Nanobody replacements against an actinomycete ester cyclase

The target is an ester cyclase from Actinomycetes: MPQESELKTRVRQVWHAVWDDGDVDALDSLLADDFERTAHGSTHPLSAAEFKDAVRTTREAFPDLTTTVEDLIEQDGHLAIYWSSTGTHRNEFFGVPATNRQVNTYGSNFCTFTDGRLSKERVTWDPRQLLTALGITSLGDD

The starting nanobody, numbered sequentially like the target: QVQLQESGGGLVQPGGSLRLSCAASGTNLEDNPMGWYRQAPGKERELVASIVFLGYIVYAESVEGRFTISRDNVKNTLYLQMNSLKPEDTAMYYCRDYFTNSWGQGTQVTVSS

Predicted starting complex, target first:
């Protein structure tokens, strides 16, 4: 097999350390000083500190969280990550009280690297997939 | 830095109504998951109502049908309309932005005759 690039190898290692092992400070070796993360068309980019908090919150809500980097595609300073995750909803998650349901989710991250550091990450995933698995069906007012 | 400021609390008789506001600065709340919590003396803080991913709404059983959570993206403000208030609703009420893990300082709601 052709050797995977150093960038892909580093991303796989940091991803595992952060999401599966909870070592959120492993992000310090990967993230640029001006790192921003966005998801869902949210207009609030998360800082590195806010992202670390989001990881901690997710792992608390799903203590058996397991993530898989299914594929990595790299070109011209960009990296696309296709991932899947499984877990059991044991504690409150972003305003959803514990349901004890097992969930599977998929998504992709579009990552921009600047001077070898991750400067921007745009996450695309389907929150309806998660919410349906958790049994949430009520719509809010617009 | 994100700051959340609650207002609208006060003293009200049983059966009365109050509307709480949570004004945000330092961020745009559009599409962020947000929630209202309350803490009565001697009790743990509990979830009252939330707007979660994709705008879905969750209510605690004790307030469903009486309270309504809503958001005005133009005013960058989260609301909690509280109707048919009961003495057991007496608590300090807090808003929370789940993406930034930010909390307001709270607004007191007291329901007594």
């Amino acid at each position: 097999m052709p050797q995977e690039s150093e960038l892909k190898t580093r991303v796989r290692q940091v991803w595992h350390a952060v999401w599966d092992d909870g070592d959120v400070d492993a992000l310090d070796s990967l993230l640029a000083d001006d790192f921003e993360r966005t998801a869902h068309g949210s207009t609030h980019p998360l800082s590195a500190a806010e992202f670390k908090d989001a990881v901690r919150t997710t792992r608390e809500a799903f203590p058996d969280l397991t993530t898989t980097v299914e594929d990595l595609i790299e070109q011209d300073g960009h990296l696309a990550i296709y991932w899947s995750s499984t877990g059991t909803h044991r504690n409150e998650f972003f305003g959803v009280p514990a349901t004890n349901r097992q969930v599977n989710t998929y998504g992709s991250n579009f990552c921009t690297f600047t001077d070898g550091r991750l400067s921007k990450e745009r996450v695309t995933w389907d929150p309806r997939q998660l919410l349906t698995a958790l049994g949430i069906t009520s719509l809010g007012d617009d | 830095q994100v700051q959340l400021q609650e207002s609208g609390g006060g003293l009200v008789q049983p059966g009365g109504s109050l509307r709480l506001s949570c004004a945000a600065s330092g961020t745009n709340l559009e599409d962020n998951p947000m929630g209202w919590y309350r803490q009565a003396p001697g009790k743990e803080r509990e979830l009252v109502a939330s707007i979660v991913f994709l705008g879905y709404i969750v209510y605690a059983e004790s307030v469903e049908g009486r309270f309504t959570i809503s958001r005005d993206n133009v005013k960058n403000t989260l609301y909690l309309q509280m109707n048919s208030l009961k003495p057991e609703d007496t608590a300090m009420y807090y808003c929370r932005d789940y993406f930034t893990n930010s909390w307001g300082q709270g607004t007191q709601v007291t329901v007594s005759s």

Every structure and binding outcome here is a computed prediction, not a measurement.

The V52L mutant is set against the starting design, our first baseline, and its predicted binding is far inferior. In CDR2, valine lies against target G95 and V96, whereas leucine reaches F94 instead, and binder N32 and S50 lose hydrogen bonds. Leucine's different branching probably fits this loop poorly.

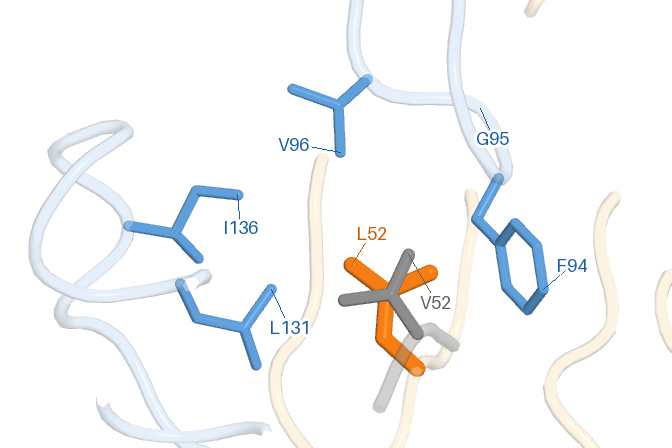
V52L beside target F94, G95 and V96, with the old side chain gray, the new one orange and target residues blue. Throughout, dashed lines are the polar contacts of just the one model drawn; the text counts only contacts that most of the models share.

The predicted effect of S50N with F99R is strongly detrimental. Asparagine keeps the hydrogen bond to the target's G95 backbone but loses serine's close fit. In CDR3, arginine only grazes target L46 and F94, where phenylalanine rested against S42 and F94. Either replacement could be responsible.

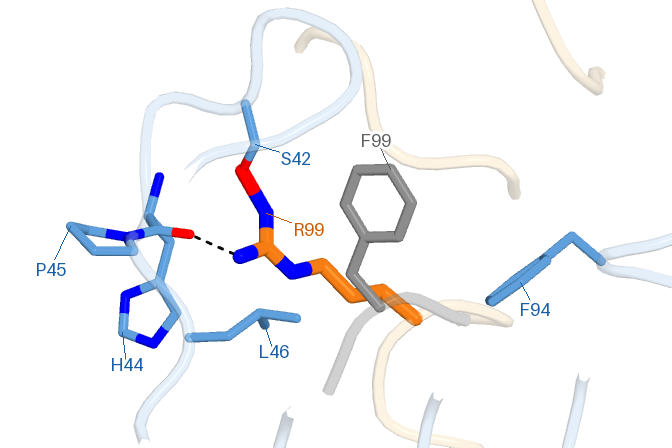
F99R near target S42, L46 and F94.

D31N with V52I appears beneficial to modelled binding. CDR1 position 31 only brushes target G41 either way. Isoleucine, beta-branched like valine, keeps the G95 and V96 contacts, while binder F53 gains target L130 and binder N101 bonds to target D53. Some contacts are lost too, and the credit cannot be divided. This becomes the baseline.

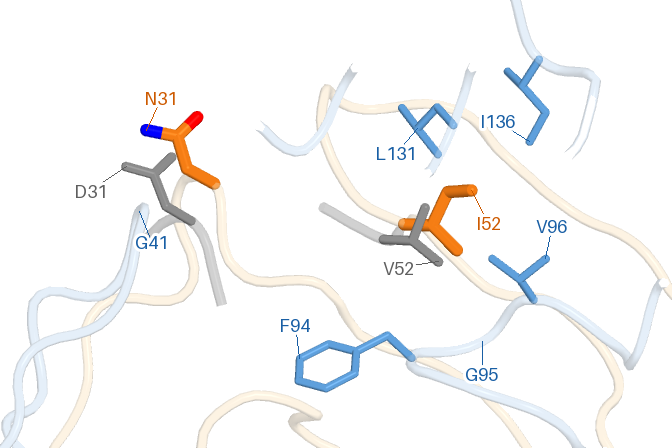
V52I and D31N with target G41, G95 and V96.

Against that baseline, the L54N plus Y98K mutant is predicted to bind far more weakly. It cannot be placed reliably, so its contacts are unknown. Leucine had covered target P127, R128 and L131, and tyrosine F94 and G95. Polar replacements plausibly suit these largely nonpolar patches badly.

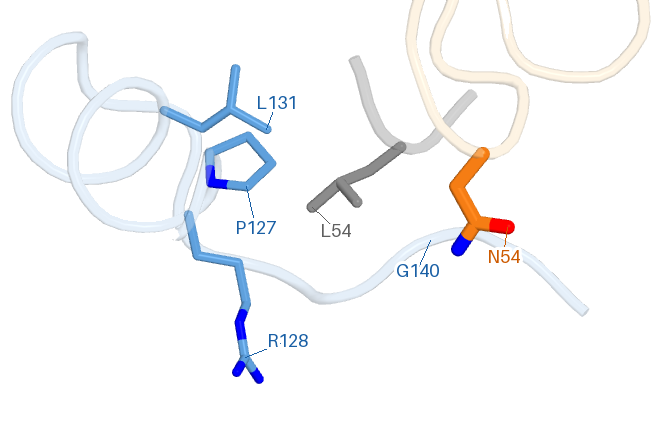
L54N, laid onto the earlier design's pose, near target P127, R128 and L131.

The computed effect of T100S is neutral. Threonine in CDR3 leans on target H44, while serine only skims H44 and L46, so that contact seems to matter little. The baseline keeps threonine.

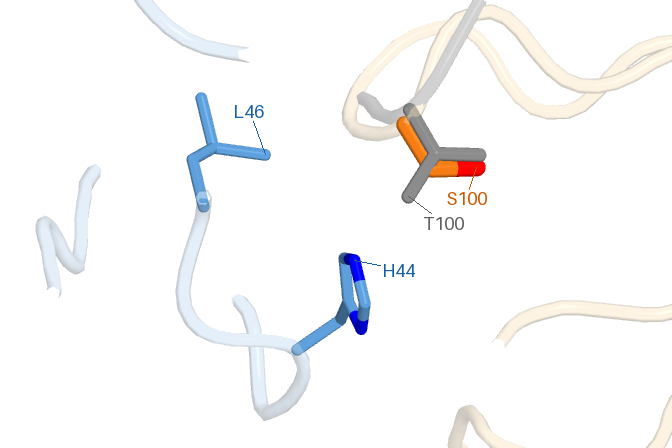
T100S beside target H44 and L46.

F99W appears beneficial to predicted binding. Phenylalanine touched target G41, S42 and F94. Tryptophan spreads across A39, S42, H44 and L46, hydrogen bonding to S42 and the H44 backbone. A larger ring that can also donate a hydrogen bond seems to suit this partly polar stretch, and it joins the baseline.

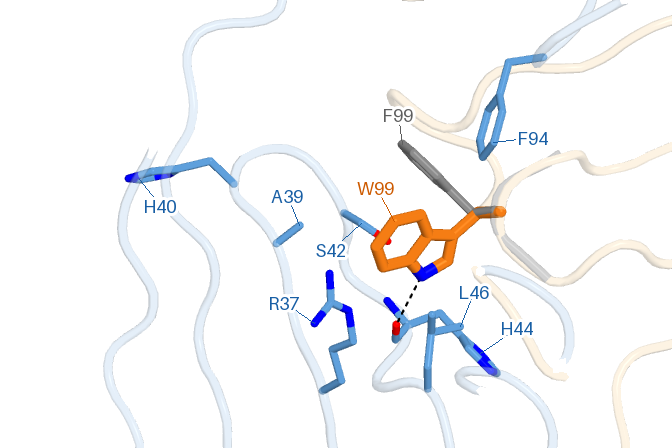
F99W among target A39, S42, H44 and L46.

The I52T plus N101H mutant has far inferior predicted binding to the baseline. Threonine bonds to the target's F94 backbone but gives up G95. Histidine swaps asparagine's hydrogen bond with target D53 for contact with L46 and A54. The salt bridge from binder R96 to target E92 also disappears, so the new contacts apparently cannot cover the losses.

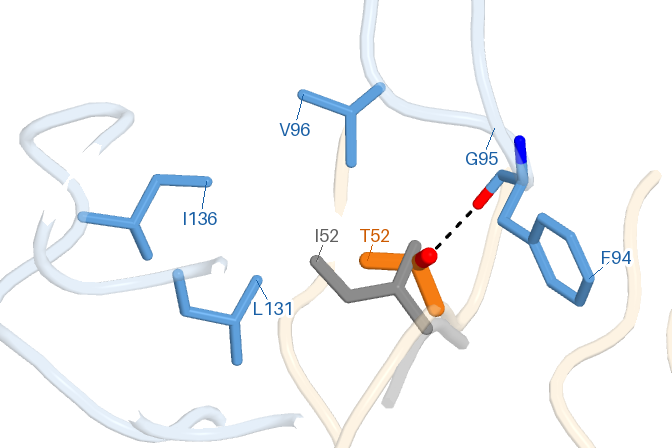
I52T beside target F94, G95 and V96.

The modelled effect of S50K with L54F is very unfavorable. Lysine keeps the target G95 contacts and adds a salt bridge to E92, but binder framework residue Y37 loses its hold on that same glutamate. Phenylalanine trades target R128 for L139. The salt bridge may simply displace an existing partner, though neither replacement is tested alone.

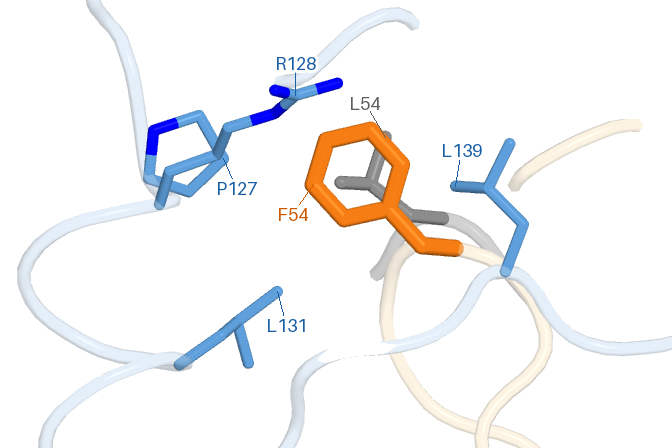
L54F near target P127, R128, L131 and L139.

S50R with Y98K appears highly detrimental to predicted binding. No trustworthy pose emerges. Both original residues touch target G95, and long, positive side chains may be hard to accommodate there, even with acidic E92 nearby.

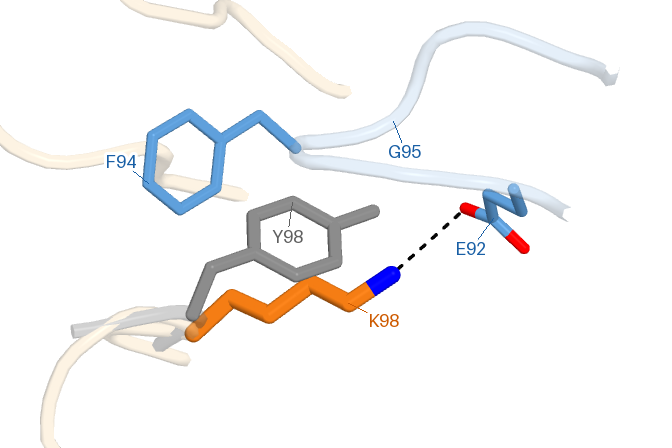
Y98K with target E92, F94 and G95.

The E30Y plus Y98F mutant is computed to bind less well than the baseline. Glutamate in CDR1 hardly reached target G41, and the new tyrosine finds no stable partner. Phenylalanine preserves the F94 and G95 contacts. Binder F53 loses target L131, but the contacts do not clearly explain the decline.

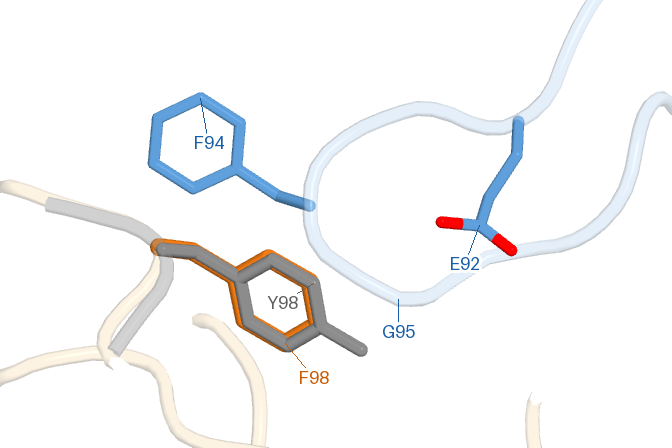
Y98F beside target E92, F94 and G95.

The predicted effect of S50Y with T100D is severely detrimental. The model cannot settle on a complex. A bulky ring may crowd target G95, where serine fitted closely, though the new negative charge near target H44 could also contribute.

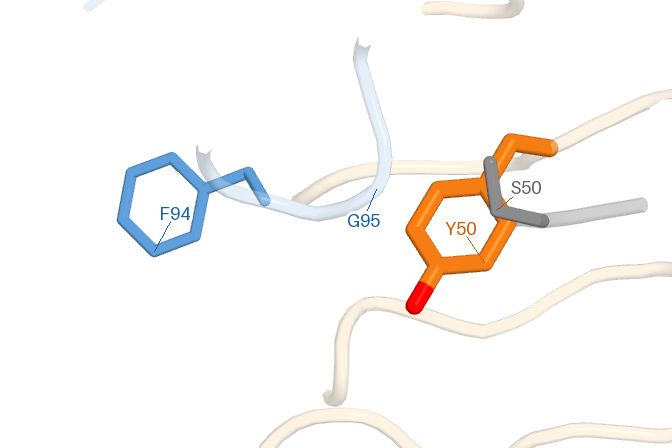
S50Y next to target F94 and G95.

F53N with W99L appears very damaging to modelled binding. Phenylalanine in CDR2 nestled among target F93, F94, W125, P127, L130 and L131, of which asparagine keeps only P127. Leucine retains target H44 and L46 but cannot make tryptophan's side-chain hydrogen bonds. Both losses probably matter.

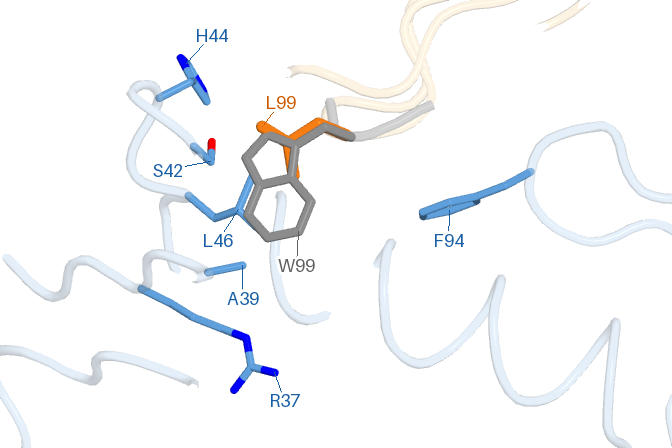
W99L near target S42, H44 and L46.

The P33L plus I52V mutant falls far below the baseline in predicted binding. Position 33 still touches target F94, and position 52 still touches G95 and V96, yet binder N32 loses target S42 and binder W99 loses H44. Since valine served in the starting design, I suspect that removing proline alters the shape of CDR1.

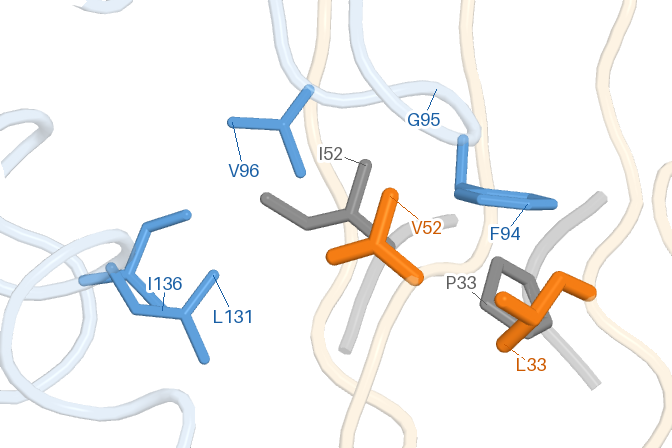
I52V and P33L with target F94, G95 and V96.

The computed effect of N28T with S50A is detrimental. CDR1 position 28 stays at the fringe of target T43. Alanine lacks the hydroxyl that bonded to the target's G95 backbone, and binder I52 slips off G95 and V96. That makes losing serine the likelier cause.

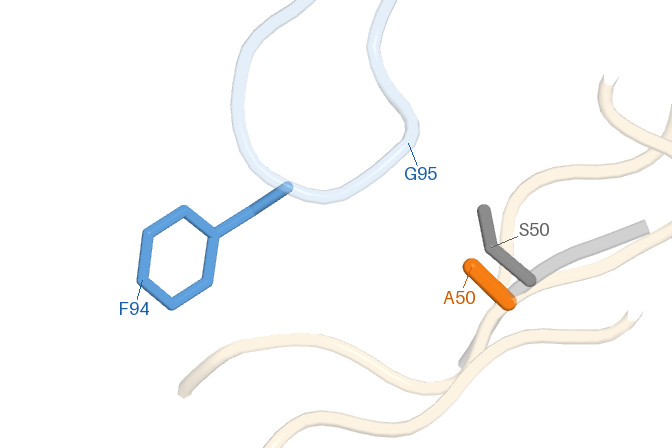
S50A beside target F94 and G95.

L54M with Y98W appears detrimental to predicted binding. Methionine keeps target P127 and L131 but misses R128. Tryptophan keeps F94 and G95 and adds a hydrogen bond to E92. Meanwhile binder F53 loses P127 and L131, which may outweigh that gain.

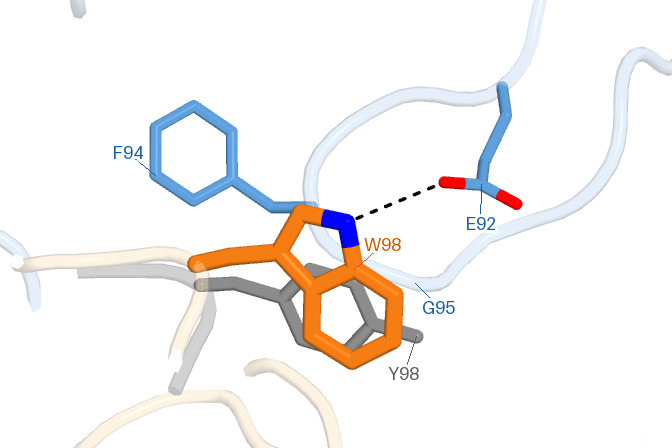
Y98W with target E92, F94 and G95.

The N28G plus W99Y mutant is set against the baseline, and its predicted binding is superior. Asparagine only grazed target T43, while glycine's backbone bonds to S42. Tyrosine keeps tryptophan's footprint, adds H40, and hydrogen bonds to the backbone of R37, A39 and H44, giving up the S42 bond. Binder V2, T27 and L29 now meet target H44, perhaps because glycine lets CDR1 bend closer. Both replacements enter the baseline and share the credit.

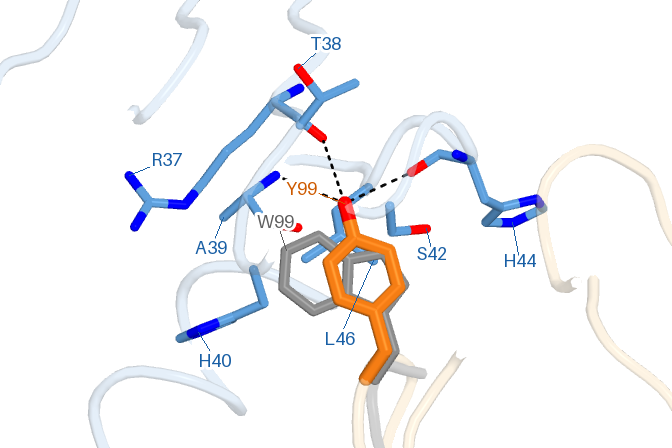
W99Y among target R37, A39, H40, S42, H44 and L46.

The modelled effect of Y56G is detrimental. Tyrosine in CDR2 covers target L131, I136, T137 and S138 and bonds to the T137 backbone, whereas glycine only brushes S138 through G140. Binder L54 and G55 pick up target L139 and G140, apparently too little to replace the ring. Tyrosine stays.

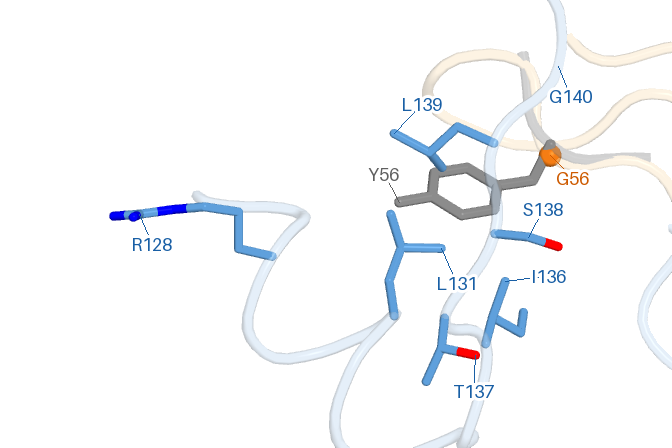
Y56G near target L131, I136, T137 and S138.

The best design carries N28G, D31N, V52I and F99Y relative to the start, with a confidently modelled interface and far better predicted binding: QVQLQESGGGLVQPGGSLRLSCAASGTGLENNPMGWYRQAPGKERELVASIIFLGYIVYAESVEGRFTISRDNVKNTLYLQMNSLKPEDTAMYYCRDYYTNSWGQGTQVTVSS

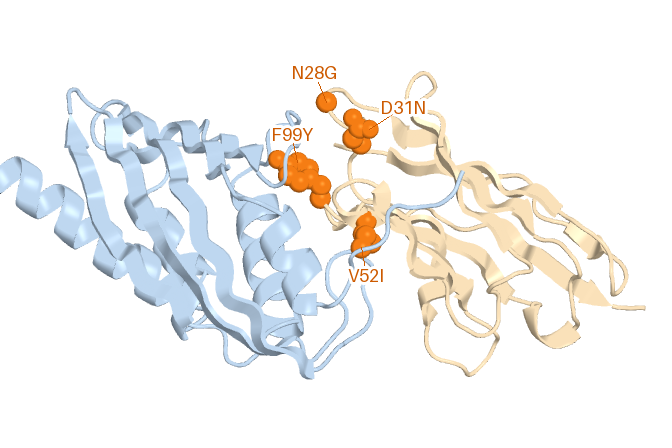
The final complex, target pale blue and binder pale orange, with side chains that differ from the start as orange spheres.

The predictions favor a nonpolar CDR2 face for this target. That means beta-branched, hydrophobic I52 against target G95 and V96, aromatic F53 among F94, W125, P127, L130 and L131, L54 against P127, R128 and L131, and Y56 along I136 through S138. Around the target's E92 to P97 loop, they favor small, hydrogen-bonding S50, along with P33 and Y98, and an undisturbed hold on E92 by binder Y37 and R96. Along target R37 to L46, they favor an aromatic hydrogen bond donor at binder position 99, with the best result from tyrosine paired with G28. Binder position 100 accepts threonine or serine.

They argue against leucine at binder position 52 and removing the ring at 56. Less certainly, since these replacements came in pairs, avoid bulk or charge at 50, polar residues at 52 to 54, and lysine at 98. An added hydrogen bond or salt bridge is no guarantee of better predicted binding when neighboring contacts give way.